Side-chain requirements of an antibody Fv against an invasion associated locus B family protein

The site on this invasion associated locus B family protein from Rhizobiaceae posed a mixed chemical problem. Long, basic side chains lay beside small nonpolar residues and exposed backbone, so a binder had to accommodate charge, cover nonpolar surface and satisfy peptide groups in the same region. Every statement about binding here derives from predicted structures, and nothing was measured.

Target sequence: MPVSRLIIALVALFYNTAPAFSADCVKWKAEVWDVEGGRAMTAHICQPAKGNDREALLYVQCGEPGKLVLNYDDGGRGDPPGGNPEWNGPAVISTGDQSQEETLSYQAMDGILFLPFGSDSAVLAMLKSGSQITVAPKDAAFKTVSFPLSGSTAALSKLIASCARN

Starting Fv: VH: EVQLVQSGAEVKKPGESLKISCQAFGYEYDNNAIEWIRQMPGQGLEWIGLILPDESEKNYNENFKGQATLSADKSSSTAYLQWSSLKASDTAMYFCARWQDNLAEGNTKMYWGQGTMVTVSS VL: DVVMTQTPLSLPVTPGEPASISCTSGQSVVPSPGFVPIHWYLQKPGQSPKLLIYKVSRRTSGVPDRFSGSGSGTDFTLKISRVEAEDVGVYFCSQSSFTSMTFGQGTKLEIK

Predicted starting complex, target first:
């Protein structure tokens, strides 16, 4: 994954800097990321690093026409189950009293899981409702992480508005 | 069927201001970008700027910053272009256009208003 | 701003023959993953412009398949495999970014 957002995070050196950009992981944002193959408007949220893990990320980008792509980085090592770079498997995505099992695919370049989804998917509705969303892969190689949903509707709206144009 | 209806033609004098409206009909509210574009007589298209209907994003052509102002009223499905201190060279047809990305259909559409002719002469 | 250059500016065509319009960006177009934000429009006489092709090669609903778009890098092409009388008008390309849009100068297609 391009790390341009990580470059911004490294600006927070000491008390004489403006450290509180995206590291607060409280509210969804929509912004342009540098990614493999170009630049992408990205609606995203994080969870702070814990222990030896990296920051966890949940983010959405434009996909093929009519689709969005959910991307999940659990903050772990990103190794594929059984060394299989083409792995896919079940995960439970849930918010409040709603739950949906989806098949997530492993993306070897970044060591993350992804899911294309459309407007008729329960995933879009869950991203816009409740106070948090949980991604729970069933394979033990990946962690379960919950993310806040504050600001998600506004961020997703900005993302979707960009998909036709860009 | 979506329709964008713009306010009527205007004749202005140099130094006057302009406010053009663009109202959407036949469509549920969404937050897709509204583009403003002008076309001087016999010439090509110039992008003026874009606005999201909830006003969370506004962007302007550098050449028109300080002159053009975009706004939107979400409750009436209406976007506005204001232009200050008109010059004769601002004589043009002014268009609004709205993107629609229908995730359920997988097709991208773009709707255009009929245009508002603005003539600036002394 | 990115400069978009169209050629030719005037394109007289015999009905039934192919037509090709070139659009060149003065700077390399930075794509979004899986697509490039280059669009094509037709403005028929006395009408508002209409989107024909978006993201290089994707036809909008109702556009005949005789229209096709292609290209990469800085060079993009609109082709009409067999021109019909109803295709008369001015064709524009555009490039969008997340904060701007730039149009080519236009190509006037007419029947000779």
């Amino acid at each position: 994954m391009p790390v341009s957002r990580l470059i911004i995070a490294l600006v927070a050196l000491f008390y004489n800097t403006a450290p509180a950009f995206s590291a607060d992981c409280v509210k969804w944002k929509a912004e342009v990321w540098d990614v493999e193959g170009g630049r992408a408007m990205t609606a995203h949220i994080c969870q702070p690093a814990k222990g030896n893990d990296r920051e966890a990320l949940l983010y959405v980008q434009c996909g093929e026409p009519g689709k969005l792509v959910l991307n999940y980085d659990d903050g772990g090592r990103g190794d594929p189950p059984g060394g299989n770079p083409e792995w896919n498997g079940p995960a439970v995505i849930s918010t409040g009293d709603q739950s949906q099992e989806e098949t997530l695919s492993y993306q070897a370049m970044d060591g993350i899981l992804f899911l294309p989804f459309g407007s008729d998917s329960a995933v879009l509705a869950m991203l816009k409702s409740g106070s948090q969303i949980t991604v729970a892969p069933k394979d033990a190689a990946f962690k379960t992480v919950s993310f806040p949903l504050s600001g998600s509707t506004a961020a997703l709206s900005k993302l979707i508005a960009s998909c036709a144009r860009n | 069927e979506v329709q964008l209806v713009q306010s009527g033609a205007e004749v202005k004098k140099p130094g006057e201001s302009l406010k053009i409206s663009c109202q959407a009909f036949g469509y549920e509210y969404d937050n897709n970008a509204i583009e403003w574009i002008r076309q001087m007589p016999g010439q090509g298209l110039e992008w003026i700027g874009l606005i999201l209907p909830d006003e969370s994003e506004k962007n302007y052509n550098e050449n028109f910053k300080g002159q053009a102002t975009l706004s939107a009223d979400k409750s009436s499905s209406t976007a506005y272009l204001q232009w200050s201190s008109l010059k004769a060279s601002d004589t043009a047809m002014y268009f609004c256009a709205r993107w629609q990305d229908n995730l359920a259909e997988g097709n991208t559409k773009m709707y255009w208003g009929q245009g508002t002719m603005v003539t600036v002469s002394s | 701003d990115v400069v978009m250059t169209q050629t030719p500016l005037s394109l007289p065509v015999t009905p039934g023959e192919p037509a090709s319009i070139s659009c060149t960006s003065g700077q390399s177009v930075v794509p979004s993953p899986g697509f490039v934000p280059i669009h094509w429009y037709l403005q028929k006489p006395g009408q508002s412009p209409k989107l024909l092709i978006y993201k290089v090669s994707r036809r909008t609903s109702g556009v005949p398949d005789r229209f096709s778009g292609s290209g990469s890098g800085t060079d993009f092409t609109l082709k009409i495999s067999r021109v019909e009388a109803e295709d008369v008008g001015v064709y524009f390309c555009s490039q969008s970014s997340f904060t701007s849009m730039t149009f080519g100068q236009g190509t006037k297609l007419e029947i000779k």

Numbering is sequential along each chain; binder residues carry VH or VL, and all others are the target's. In the starting model, VH Glu35 and VH Glu57 formed salt bridges with Arg165 and Lys158, respectively, while VH Leu103 lay against Gly66, Leu68 and Ile160. Each step was made on the current lead and compared with it.

1. The binder was changed by VH leucine 103 to lysine and VL phenylalanine 98 to glycine, with no net effect on predicted binding. VH Leu103 had covered Leu68 and Ile160, and VL Phe98 a patch including Val32 and Met41; their replacements only grazed the target. The Fv adopted a different pose, so the tie said little about either side chain's original role.

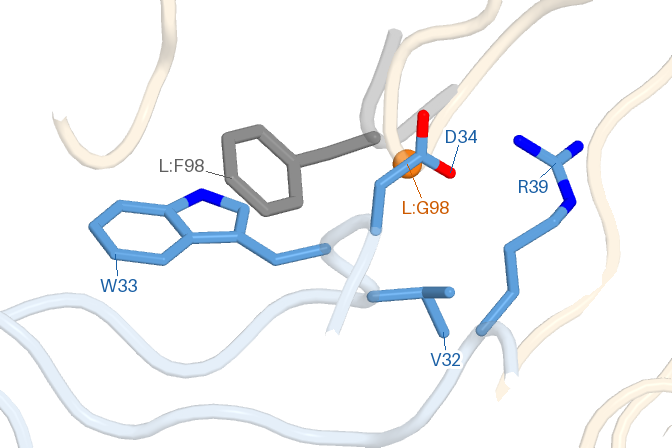
VL phenylalanine 98 to glycine near Val32, Trp33, Asp34 and Arg39, with the old binder overlaid on the new pose (old side chain gray, new orange, target residues blue). The close-ups each come from a single predicted structure, whose polar contacts are dashed; the text follows the consensus of the predictions, so the two can differ.

2. With VL proline 33 to serine and VL serine 96 to arginine in place, predicted binding fell sharply. VL Pro33 had rested against Val35 and Ala40, and VL Ser96 had hydrogen-bonded to the Arg165 backbone. The variant could not be placed reliably. A bulky cation beside Arg165 was a plausible cause, although the two replacements were not separated.

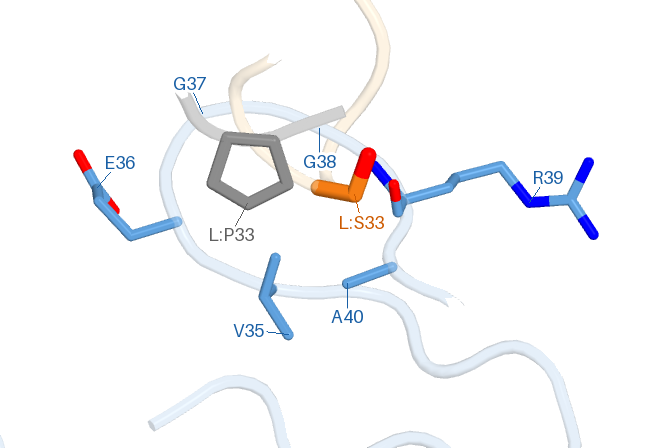
VL proline 33 to serine, overlaid on the earlier pose near Val35, Arg39 and Ala40.

3. The variant with VH aspartate 101 to tyrosine and VL serine 97 to phenylalanine had increased predicted affinity and became the lead. Where the aspartate had made only glancing contact, VH Tyr101 lay against Cys163 and Ala164 and hydrogen-bonded to the Gly66 backbone. VL Phe97 exchanged a backbone hydrogen bond with Arg165 for contact with Gly38. Aromatic rings probably suited these small, uncharged residues, but the credit could not be divided.

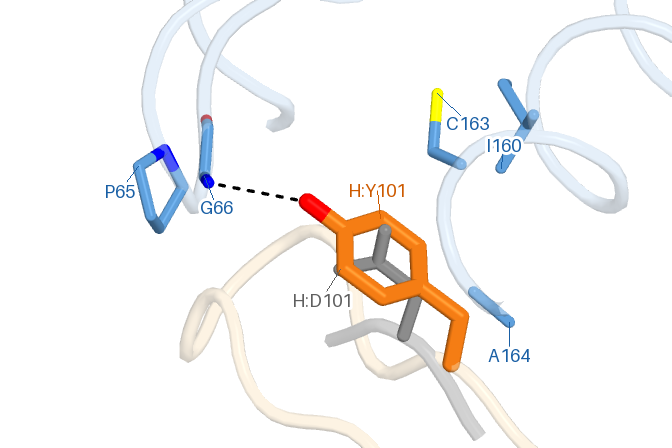
VH aspartate 101 to tyrosine beside Gly66, Ile160, Cys163 and Ala164.

4. Once VH threonine 108 to leucine and VL proline 33 to valine were introduced, the Fv became a weaker binder in the prediction. VH Leu108 still touched Ala164, and VL position 33 remained marginal. However, VL His39 and VL Lys55 lost their backbone bonds to Arg165 and Asn166, suggesting that the larger leucine may have crowded the helix end.

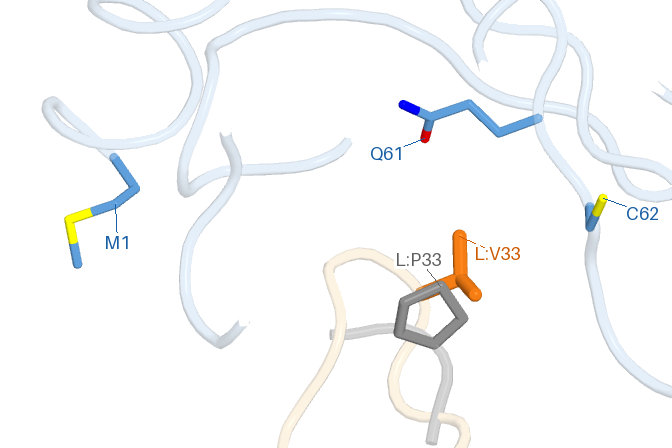
VL proline 33 to valine near Gln61 and Cys62.

5. Changing VH tyrosine 101 to phenylalanine and VL phenylalanine 98 to aspartate severely impaired predicted binding. VH Phe101 still covered Cys163 and Ala164 but lacked the hydroxyl to bond with Gly66, and VL Asp98 gave up the ring's contacts with Val32 and Met41. The pose shifted, and VL His39 lost its bond to Arg165. Either replacement could have been responsible.

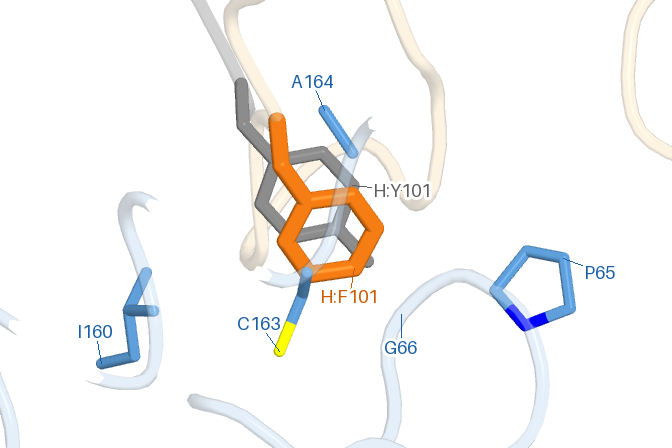
VH tyrosine 101 to phenylalanine beside Pro65, Gly66, Cys163 and Ala164.

6. With VH leucine 103 to glycine and VL serine 96 to asparagine, predicted binding dropped steeply, and no dependable pose emerged. Glycine removed the side chain that had covered Gly66 through Leu68, Ser119 and Ile160. Asparagine may also have been too large for the serine's close fit against Arg165.

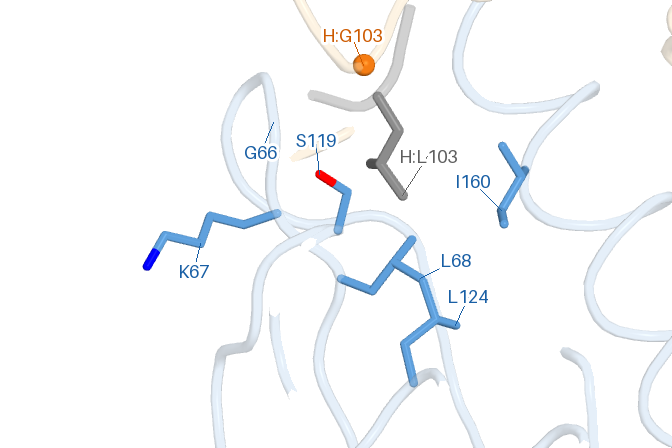
VH leucine 103 to glycine, overlaid on the earlier pose near Gly66, Leu68, Ser119 and Ile160.

7. Replacing VL serine 100 with lysine increased predicted affinity, and this variant became the lead. The serine's backbone had bonded to Arg165, whereas the lysine made no persistent contact, so local contacts did not explain the gain. The effect was probably indirect: VH Tyr101 reached Ile160, and Lys158 exchanged its salt bridge with VH Glu57 for a hydrogen bond with VH Ser56.

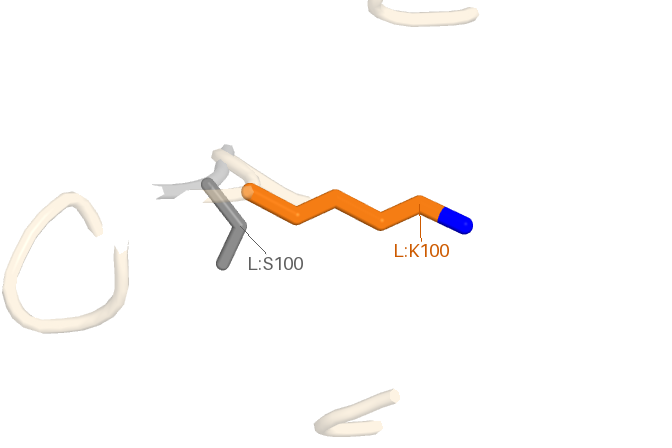
VL serine 100 to lysine, with the old binder overlaid on the new pose and no target residue close enough to draw.

8. After VH asparagine 31 to aspartate and VH threonine 108 to serine were introduced, the Fv was predicted to bind more tightly, and both were carried forward. VH Asp31 turned a marginal contact into a hydrogen bond with Ser157 and lay against Lys158, whose charge it plausibly complemented. VH Ser108 kept contact with Ala164 and added a bond to its backbone. Neither was tested alone.

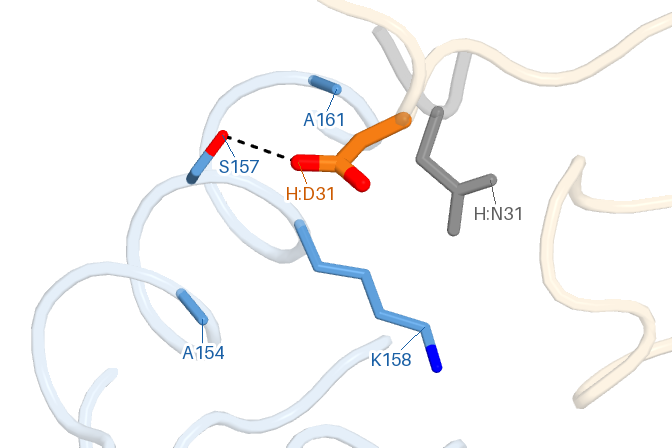
VH asparagine 31 to aspartate beside Ser157, Lys158 and Ala161.

9. The changes VL serine 32 to tyrosine and VL threonine 99 to aspartate had no net effect on predicted binding. VL Tyr32 merely brushed Glu36. VL Asp99 formed a salt bridge with Arg39 but lost the threonine's contact with Val32 and backbone bond to Arg165, an apparently even exchange.

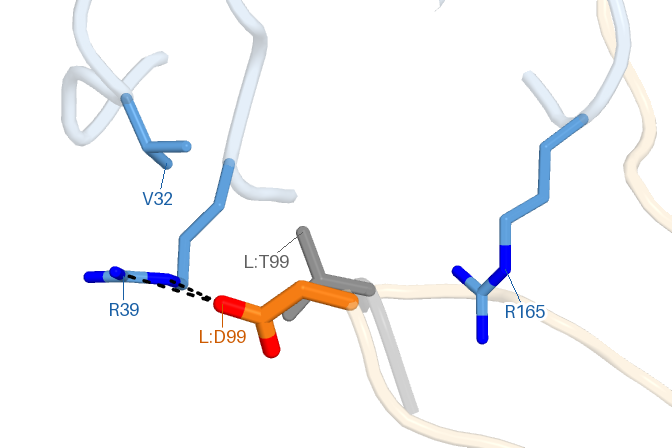
VL threonine 99 to aspartate near Val32, Arg39 and Arg165.

10. With VL serine 32 to tyrosine alone, predicted binding stayed level. The serine had no lasting contact in the current lead, and the ring again only skimmed Glu36. This implied that the salt bridge of the preceding step had also added little overall.

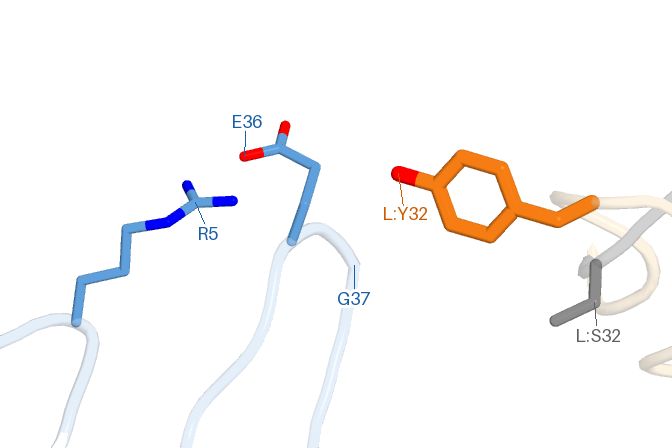
VL serine 32 to tyrosine near Arg5, Glu36 and Gly37.

11. The variant with VL proline 31 to glutamine and VL serine 32 to tyrosine had decreased predicted affinity. Neither original residue had held the target steadily, and the replacements touched it only lightly. Since the tyrosine alone was neutral, the glutamine was implicated, at least in this pairing, perhaps because proline had constrained the loop.

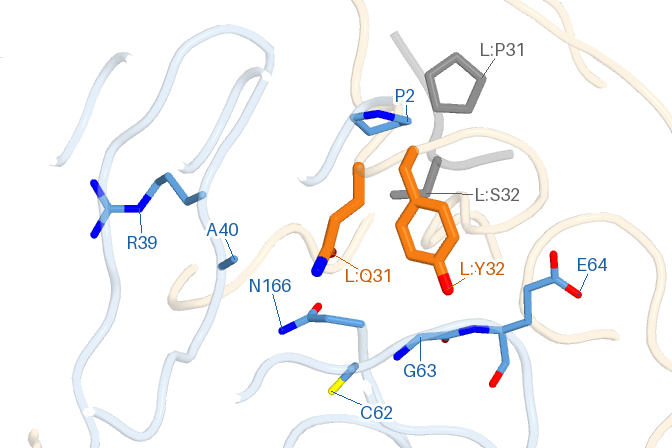
VL proline 31 to glutamine and VL serine 32 to tyrosine near Arg39, Cys62 and Asn166.

12. Once VL proline 33 to asparagine was introduced, the modelled binder was neither tighter nor weaker. The proline had grazed Glu64, and the asparagine similarly grazed Cys62 through Glu64. Proline thus seemed dispensable here, at least in the current lead.

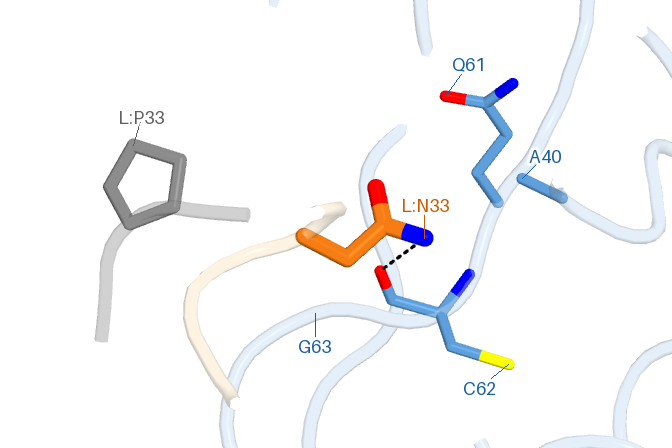
VL proline 33 to asparagine near Gln61, Cys62 and Gly63, with the old binder overlaid on the new pose.

13. Changing VL threonine 99 to isoleucine and VL lysine 100 to arginine produced no net effect on computed binding. VL Ile99, branched like threonine, retained contact with Val32 and Arg39, though not the backbone bond to Arg165. VL Arg100 preserved the positive charge and made no lasting contact.

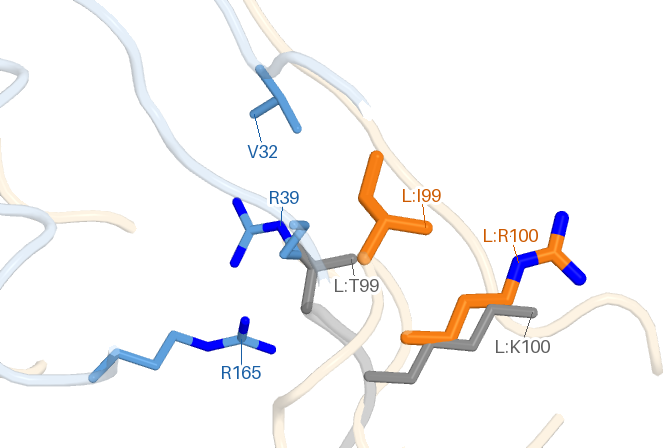
VL threonine 99 to isoleucine and VL lysine 100 to arginine, shown with Val32, Arg39 and Arg165.

14. With VL arginine 58 to tyrosine in place, predicted binding held level. Both side chains rested against Pro65, suggesting that this contact depended on surface coverage more than on charge.

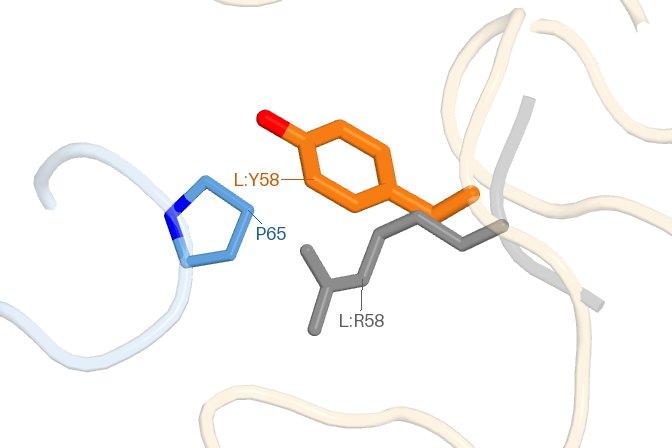
VL arginine 58 to tyrosine beside Pro65.

15. The variant with VL phenylalanine 35 to glutamine matched the current lead in predicted affinity. The ring's contacts with Gly63, Glu64 and Asn166 became slight, while VL Lys55 gained contact with Asn166. These polar surroundings apparently did not require an aromatic partner.

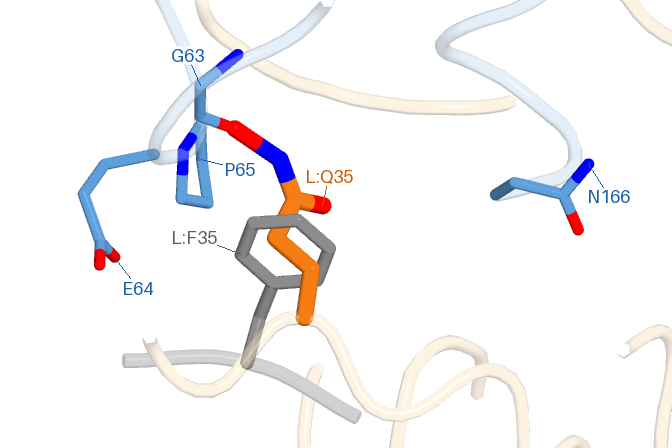
VL phenylalanine 35 to glutamine near Gly63, Glu64, Pro65 and Asn166.

16. Once VL valine 30 to serine was introduced, the Fv was predicted to bind about as tightly as before. Both residues only brushed Gly37, and a bond regained between VL Lys55 and the Asn166 backbone brought no evident benefit.

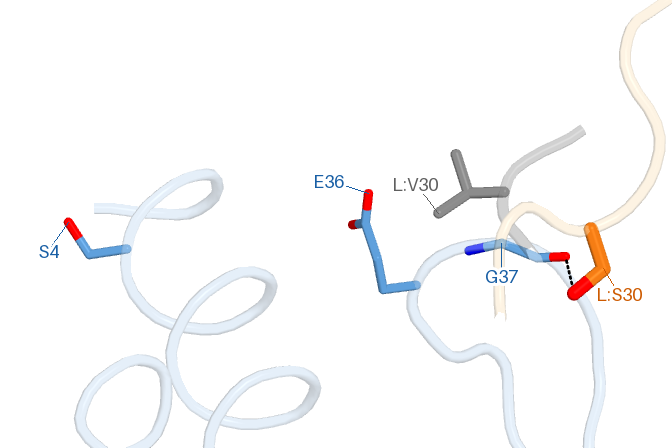
VL valine 30 to serine near Ser4, Glu36 and Gly37.

17. The binder was changed by VH tyrosine 101 to leucine and VL serine 32 to histidine, and a large impairment of predicted binding followed, with no reliable pose. Leucine lacked both the hydroxyl that had reached Gly66 and the ring that had covered Ile160, Cys163 and Ala164. Because VL position 32 had tolerated tyrosine, the VH replacement was the likelier cause, though it was not isolated.

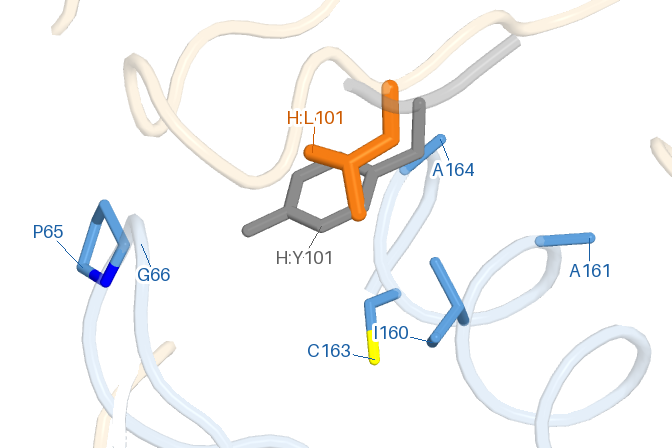
VH tyrosine 101 to leucine near Gly66, Ile160, Cys163 and Ala164.

The best design was that of step 8, carrying VH Asp31, VH Tyr101, VH Ser108, VL Phe97 and VL Lys100. Its interface was confidently modelled, and its predicted binding far exceeded that of the starting Fv.

Final Fv: VH: EVQLVQSGAEVKKPGESLKISCQAFGYEYDDNAIEWIRQMPGQGLEWIGLILPDESEKNYNENFKGQATLSADKSSSTAYLQWSSLKASDTAMYFCARWQYNLAEGNSKMYWGQGTMVTVSS VL: DVVMTQTPLSLPVTPGEPASISCTSGQSVVPSPGFVPIHWYLQKPGQSPKLLIYKVSRRTSGVPDRFSGSGSGTDFTLKISRVEAEDVGVYFCSQSFFTKMTFGQGTKLEIK

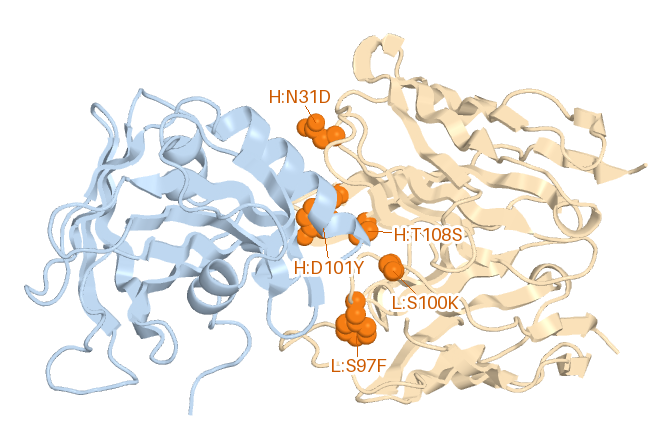
The whole final complex, with the target pale blue, the binder pale orange and side chains differing from the start as orange spheres.

The predictions favored a binder that enclosed the helix from Ser157 to Arg165 and the neighboring Gly66 loop. They favored tyrosine at VH 101, combining a ring for the nonpolar surface with a hydroxyl for the backbone, and leucine at VH 103 against Leu68 and Ile160. Acidic partners met the basic residues: VH Asp31 and VH Asp54 at Lys158, and VH Glu35 at Arg165, which VH Trp99 also covered. Small serines at VH 108 and VL 96, together with VL His39 and VL Lys55, satisfied the backbone at the helix end. Lysine at VL 100 was favored without an evident contact, and arginine appeared to serve equally.

The predictions disfavored variants that replaced VH Tyr101, reduced VH Leu103 to glycine, enlarged VL Ser96, placed leucine at VH 108 or aspartate at VL 98, or exchanged VL Pro31 for glutamine, although each was seen only alongside a second replacement. The substitutions tested alone at VL 30, 32, 33, 35 and 58 were tolerated but offered no predicted gain.